A lysine on one of the target's helices stands out at this site: the starting binder meets it with an aromatic ring, an acidic side chain and a stretch of its CDR3 loop. The target is a tetratricopeptide (TPR_1) repeat-containing protein from Nostocales, and the binder is a 125-residue nanobody. All structures and binding outcomes here come from computation, and none has been measured.

Target sequence: MGDDQAAIADYNQALKINPNSDLAYKNRGVARSALGDKQGAIADYNQALKINPNDAEAYGNRGNARFALGDKQGAIADWKKAADLFREQGKTRLYQKALDLIRDLETSSLK

Starting nanobody: QVQLQESGGGLVQAGGSLRLSCAASGRTSSIYYMGWFRKAPGKEREFVAAISLRGGSTYYADSVKGRFAFSRDNAKNTVYLQMNSLKPEDTAVYYCVAEKVVLLSDNDFSESYYWGQGTQVTVSS

Backbone model:
């Protein structure tokens, strides 16, 4: 049993106990994306953002999943929102990484 | 699957240099970022450095900034970490990593990476 599957099971149980945990949704989304379940990851990020609309990581990682599914405009919008929030939060490395993703896609480096 | 093969670790005196290598094989066309984490005895695993394979941007932990430098050889599908001015605090097992997916998070989600086997770096005083 892989660590990703065990993590998903733990988050499933946490969400049964507290279905309003934005952190559990976000973290399950990351695990689902790592297993290749991009649609499930986006659904989890959507739930996390419904609970906490200022979660820069949830926007950024939703953008990553959207890009993987070919939704380039959705990815750019999410990465821009994440960059704004990372800048506001002083998370300089994540801010720069989000900007690099936007630039690379707009110059066709991420085709 | 992606396989990562590290080399270049060893024993070095403080102030010395080592160059770590990591060669990636398998389904490498989907890899966007490669990097290094390290694990010292009694400490949590920590991020060291990363490079974007698309845009070439490099990222470093504050503790290694100015001393470590990333480069790559696209023809060999290999990344390098030049480690200069080594200190005993740099002693650790160094793991090459490749992101399975692009990750915008401070957290170390081990399930989001491919991991090498690790190479020991020991810096003596």
């Amino acid at each position: 049993m892989g660590d990703d599957q065990a993590a998903i099971a733990d988050y499933n149980q946490a969400l049964k106990i507290n279905p309003n945990s934005d952190l559990a949704y976000k973290n399950r989304g990351v695990a689902r994306s790592a297993l290749g379940d991009k649609q499930g990851a986006i659904a989890d990020y959507n739930q996390a953002l419904k609970i906490n609309p200022n979660d820069a990581e949830a926007y950024g990682n939703r953008g990553n999943a959207r890009f993987a599914l070919g939704d380039k405009q959705g990815a750019i919008a999410d990465w821009k929102k994440a960059a704004d929030l990372f800048r506001e939060q002083g998370k300089t490395r994540l801010y720069q990484k989000a900007l690099d993703l936007i630039r690379d896609l707009e110059t066709s480096s991420l085709k | 699957q992606v396989q990562l093969q590290e080399s270049g670790g060893g024993l070095v005196q403080a102030g010395g240099s080592l160059r770590l290598s990591c060669a990636a094989s398998g389904r490498t066309s989907s890899i966007y970022y490669m990097g290094w984490f390290r694990k010292a005895p009694g400490k949590e695993r920590e991020f060291v450095a990363a490079i974007s394979l698309r845009g070439g941007s490099t990222y470093y932990a504050d503790s290694v900034k100015g001393r470590f430098a990333f480069s790559r050889d696209n023809a060999k599908n290999t990344v390098y970490l030049q480690m200069n001015s080594l200190k005993p605090e740099d002693t650790a097992v160094y793991y090459c990593v490749a992101e399975k997916v692009v990750l915008l998070s401070d957290n170390d989600f081990s399930e989001s990476y491919y991991w090498g086997q690790g190479t020991q770096v020991t810096v003596s005083s």

Numbering runs sequentially along each chain rather than following an antibody scheme, which makes that lysine target K97. Each step edits the nanobody and is compared with the working design, the best so far.

How would you characterise the impact of D106G on the bound state?

Prediction: It is greatly destabilised. In CDR3, D106 forms a salt bridge with target K91 and a backbone hydrogen bond to target E57, despite sharing its charge. The variant has no reliable pose. Glycine removes the charge and loosens the backbone, and either could matter.

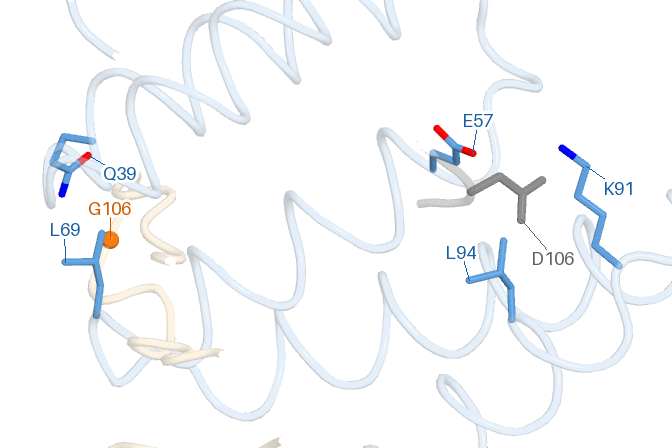
D106G on the earlier pose near target E57 and K91, with the old side chain gray, the new residue orange and target residues blue. Throughout, dashed lines are the polar contacts of just the one model drawn; the discussion ignores those that don't recur across predictions.

How does binding shift, if at all, with L103T?

Prediction: It shifts downward. L103, also in CDR3, rests against target V30 and makes a backbone hydrogen bond to target K97. Threonine is shorter and more polar, so it probably covers the valine less well, and the model cannot place this variant with confidence.

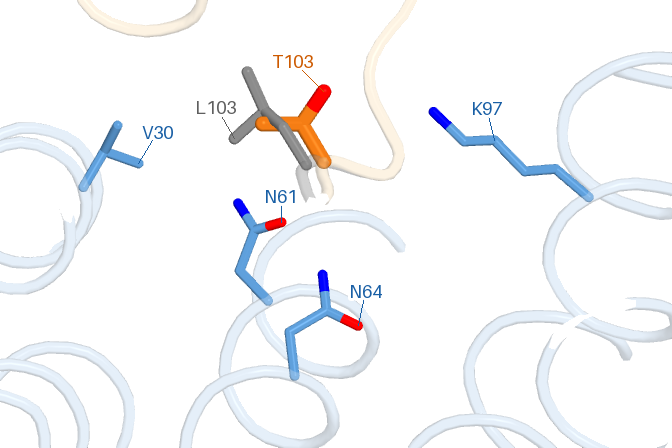
L103T beside target V30 and K97.

Would L103R disrupt binding to the target?

Prediction: Yes, severely. No dependable pose remains. Arginine has the length that threonine lacks, but it brings a charge to a nonpolar contact close to target K97, which is probably unfavourable.

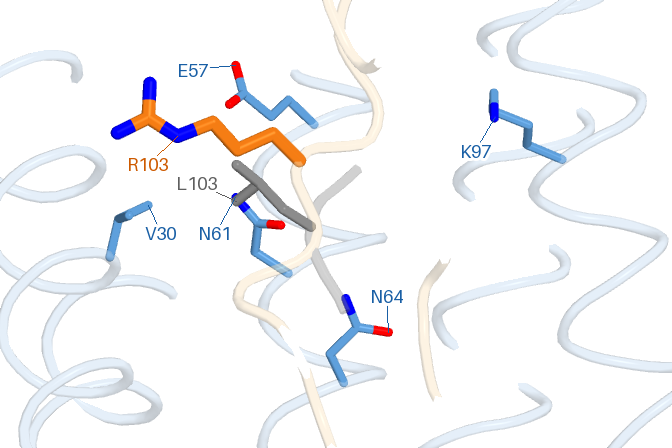
L103R with target V30, N64 and K97.

Is L104P worth synthesizing if the goal is tighter binding?

Prediction: No, it probably binds far worse. L104 of CDR3 nestles among target G60, F86, K97, A98 and L101, with a backbone hydrogen bond to target N61. Proline has less reach and no backbone NH, which may be why the pose becomes uncertain.

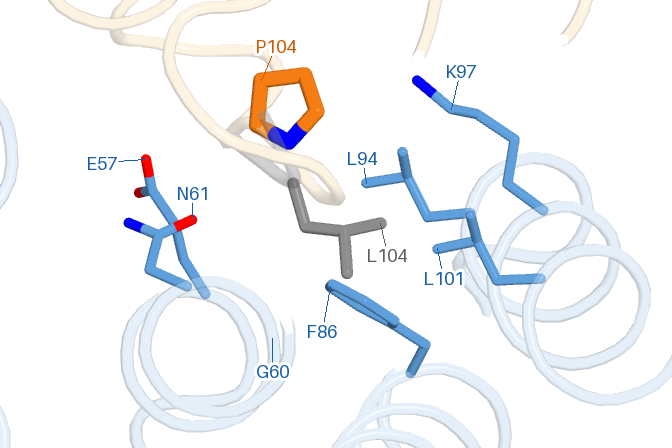
L104P among target G60, N61, F86 and L101.

Is the L103Y variant a stronger binder than the working design, or a weaker one?

Prediction: A weaker one, with no clear pose. A small polar residue, a charged one and now an aromatic one all fall short, suggesting that the spot beside target V30 suits leucine's shape as well as its nonpolar character.

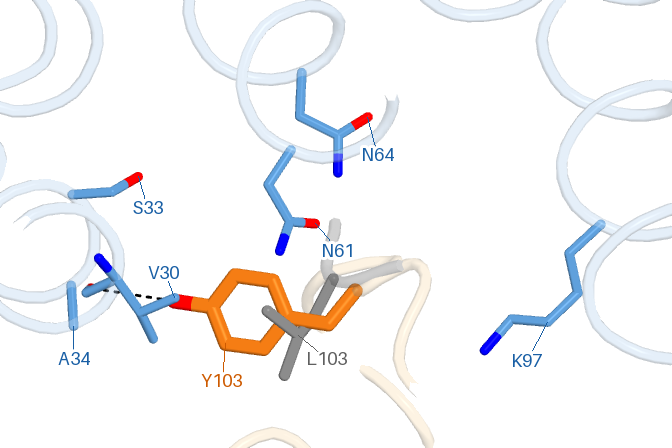
L103Y near target V30, A34 and K97.

What does S105R do to the bound state?

Prediction: It destabilises it greatly. S105 in CDR3 hydrogen bonds to target E57. Arginine could in principle pair with that acid, but no convincing pose emerges, perhaps because there is room only for a small residue.

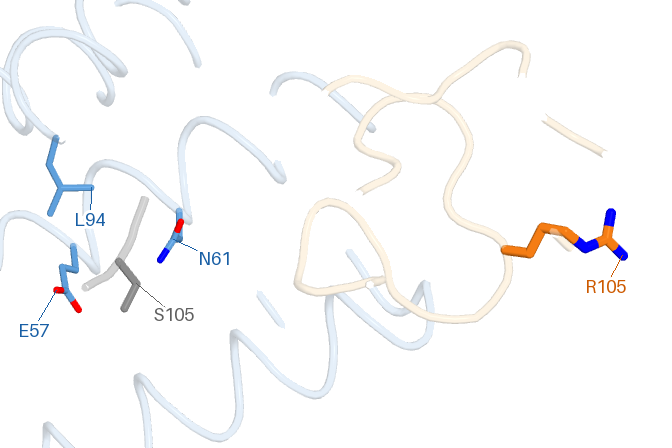
S105R on the earlier pose, near target E57, N61 and L94.

Which way does binding move with S52N, V102L and S112Y together?

Prediction: Upward, and all three edits enter the working design. In CDR2, S52 has no lasting contact, whereas N52 hydrogen bonds to target D104. In CDR3, L102 keeps valine's packing against target N64 and L101 and its backbone bond to N64. Y112 lies against target V30, which serine only grazes. Binder V101 also gains contact with target A34, while binder E111 stops packing against target D4. Added polar and nonpolar contacts plausibly help, but no single edit can be credited.

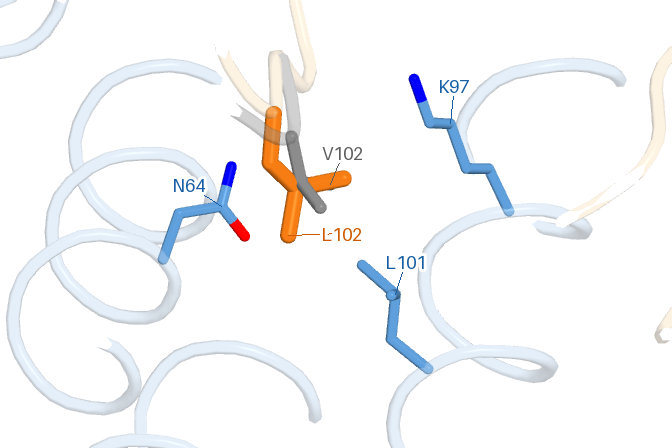
V102L beside target N64, K97 and L101.

Would S105F disrupt binding?

Prediction: Yes, badly. Phenylalanine cannot make serine's side-chain hydrogen bond to target E57, and the model finds no trustworthy pose. As with arginine, bulk is a likely problem.

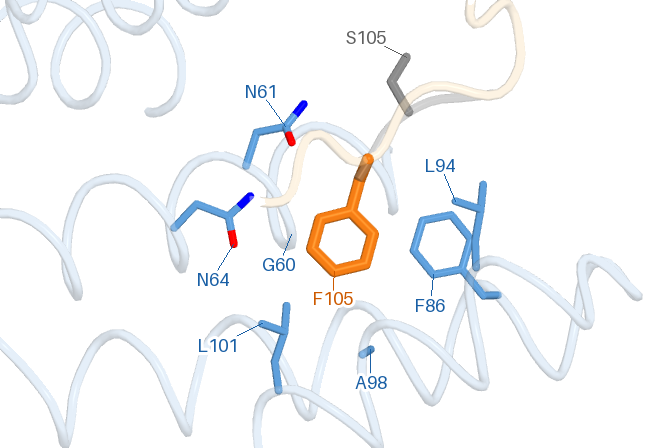
S105F near target N61, F86 and L94.

For tighter binding, is a variant with G55K, Y59Q and D106R worth making?

Prediction: No, it probably binds much more weakly. G55 and Y59 in CDR2 only brush the target in the working design, while D106 pairs with target K91 and packs against target L94. The variant's pose is unresolved. Reversing the charge beside K91 is a plausible cause, though the edits are not separated.

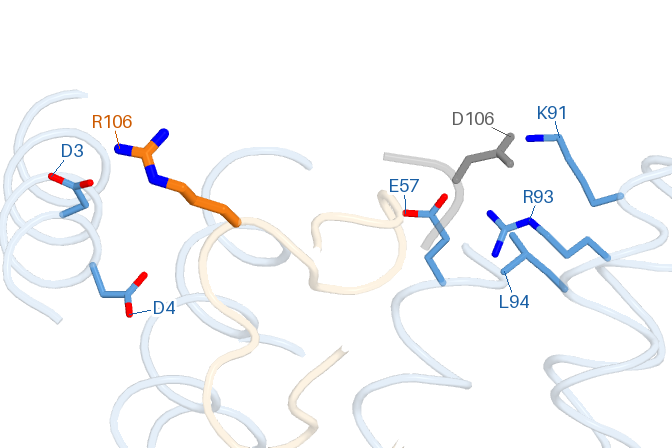
D106R on the earlier pose, near target E57, K91 and L94.

Do Y59L, E99Q and L103Y together give a stronger binder or a weaker one?

Prediction: A much weaker one, without a settled pose. E99Q removes the CDR3 charge that pairs with target K97, and Y59L alters a light contact with the same helix. L103Y is already unfavourable alone, so the cost of the other two is unclear.

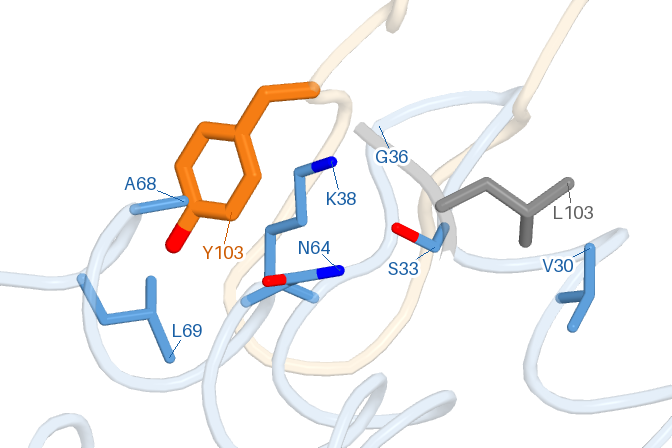
L103Y on the earlier pose, near target V30, S33 and N64.

How does S57P affect the bound state?

Prediction: It is destabilised. S57 in CDR2 hydrogen bonds to target R103, whereas proline, lacking a hydroxyl, rests against target D100. Binder Y32 gains contacts with target L101 and D104, but binder L104 loses touch with target A98. The lost hydrogen bond and looser CDR3 packing may outweigh the gains.

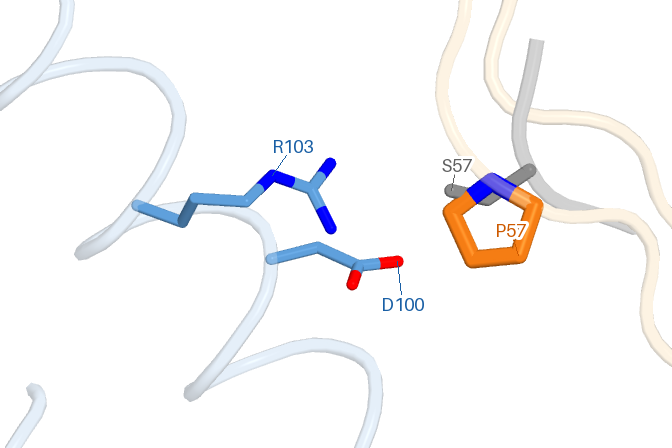
S57P near target D100 and R103, with the old binder laid onto the new pose.

How does binding shift with Y33P, L104P and Y113R?

Prediction: Sharply downward, with no credible pose. Y33P takes away the CDR1 ring that lies on target K97, while Y113 in CDR3 barely reaches target R93. L104P is very damaging alone and could account for the result.

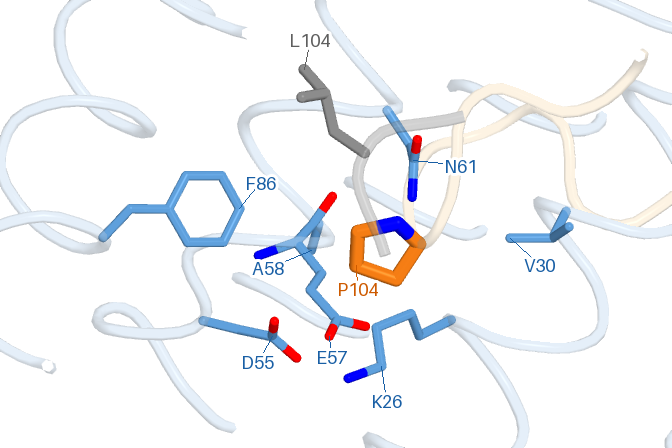
L104P on the earlier pose, near target E57, N61 and F86.

Would L103S, S105D and Y112F together disrupt binding?

Prediction: Yes, heavily, and the pose is uncertain. Serine offers target V30 little nonpolar surface, and aspartate puts an acid where S105 bonds to the acidic target E57. Both look unfavourable, so little can be learned about removing the hydroxyl from Y112, which also lies on target V30.

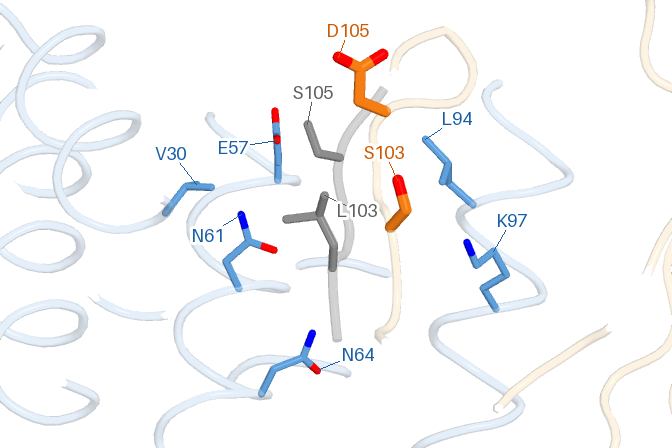
L103S and S105D with target V30, E57 and K97.

Is N107D worth synthesizing for tighter binding?

Prediction: Yes, likely so, and it joins the working design. N107 in CDR3 only skims target E57. Aspartate, nearly the same size, forms a salt bridge with target R93, and binder S105 gains a backbone hydrogen bond to that arginine. The gain probably comes from adding a complementary charge without adding bulk.

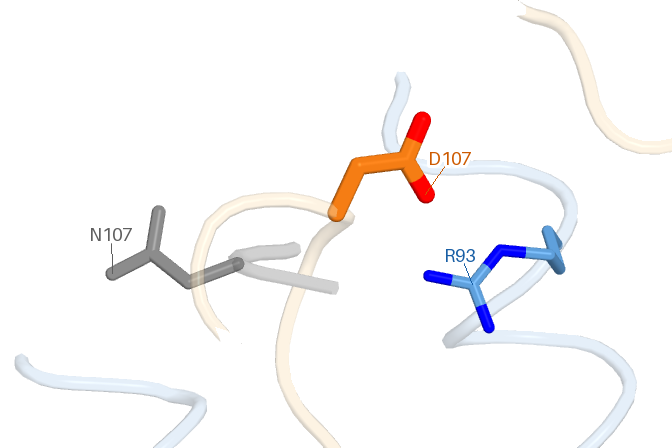
N107D with target R93.

With Y33D, L104F and F109L, is the binder stronger or weaker?

Prediction: Far weaker. D33 forms a salt bridge with target K97 but gives up tyrosine's packing on target K97, D100 and L101 and its hydrogen bond to D100. F104 keeps leucine's contacts and also reaches target N64, W79 and L94. In CDR3, L109 loses phenylalanine's hold on target N27 and V30. Binder Y32 also leaves target F67, and binder S105 loses a hydrogen bond to target N61. Lost aromatic packing or crowding at position 104 could be responsible; new contacts do not ensure a better design.

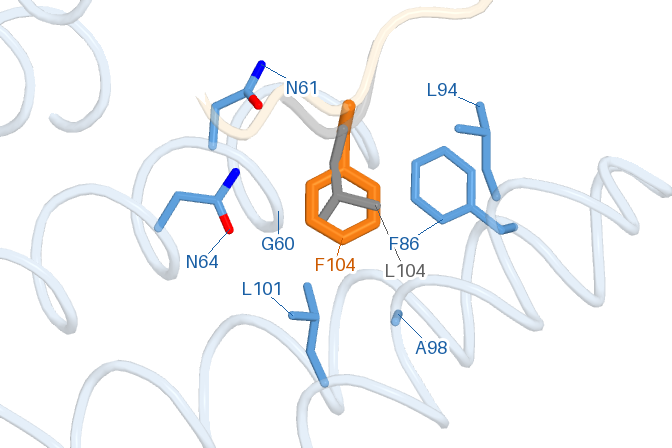
L104F among target G60, F86, A98 and L101.

What is the impact of V101W, S105N and D106Q on the bound state?

Prediction: It is strongly destabilised, leaving no reliable pose. In the working design, V101 touches target A34, S105 bonds to target N61 and R93, and the D106 backbone bonds to target E57. All three CDR3 residues grow and one loses its charge, so crowding is plausible, but the blame cannot be assigned.

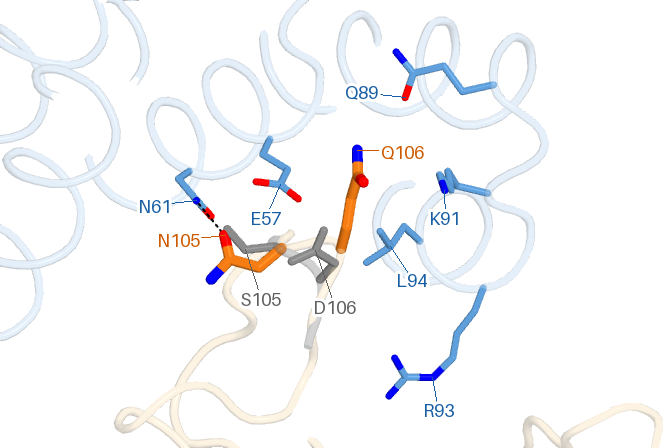
D106Q and S105N near target E57, N61, K91 and R93.

How does binding shift, if at all, with Y32P?

Prediction: It shifts upward, and the edit is kept. Y32 in CDR1 packs against target F67, while proline makes no steady contact. Elsewhere, binder R54 gains a salt bridge with target D104 and binder Y112 a hydrogen bond to target D4, although binder F109 leaves target N27. Proline's own contacts do not explain the gain; it may let neighbouring loops settle differently.

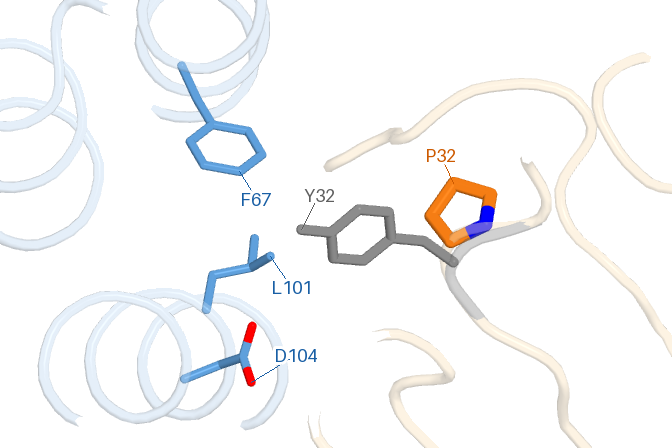
Y32P near target F67, L101 and D104.

The best design overall carries Y32P, S52N, V102L, N107D and S112Y. It is predicted to bind far better than the start, with a confidently modelled interface.

Final nanobody: QVQLQESGGGLVQAGGSLRLSCAASGRTSSIPYMGWFRKAPGKEREFVAAINLRGGSTYYADSVKGRFAFSRDNAKNTVYLQMNSLKPEDTAVYYCVAEKVLLLSDDDFSEYYYWGQGTQVTVSS

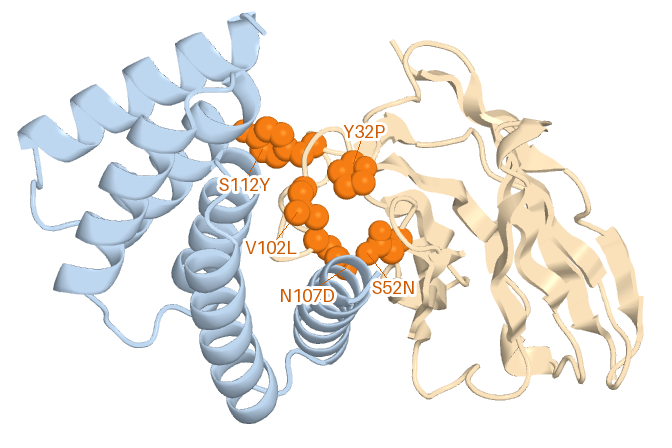
The final complex, with the target pale blue, the binder pale orange and side chains that differ from the start as orange spheres.

The predictions favor a binder built around CDR3 positions 102 to 107. They favor leucine at 103 against target V30, leucine at 104 among target G60, F86, A98 and L101, and backbone hydrogen bonds from this stretch to target E57, N61, N64, R93 and K97. A small serine suits 105, and aspartates suit 106 and 107, facing target K91 and R93.

Around this core, the favored design meets target K97 with Y33 and E99, covers target V30 with F109 and Y112, and offers CDR2's N52 and S57 to target D100 and R54 to target D104. Most of these outer positions are changed only in groups or not at all, so their individual worth is less certain.

The predictions argue against proline at 57 or 104, bulk at 105, removing the acid at 106, and polar, charged or aromatic replacements for L103. They favor keeping that core intact and adding complementary contacts around its edge.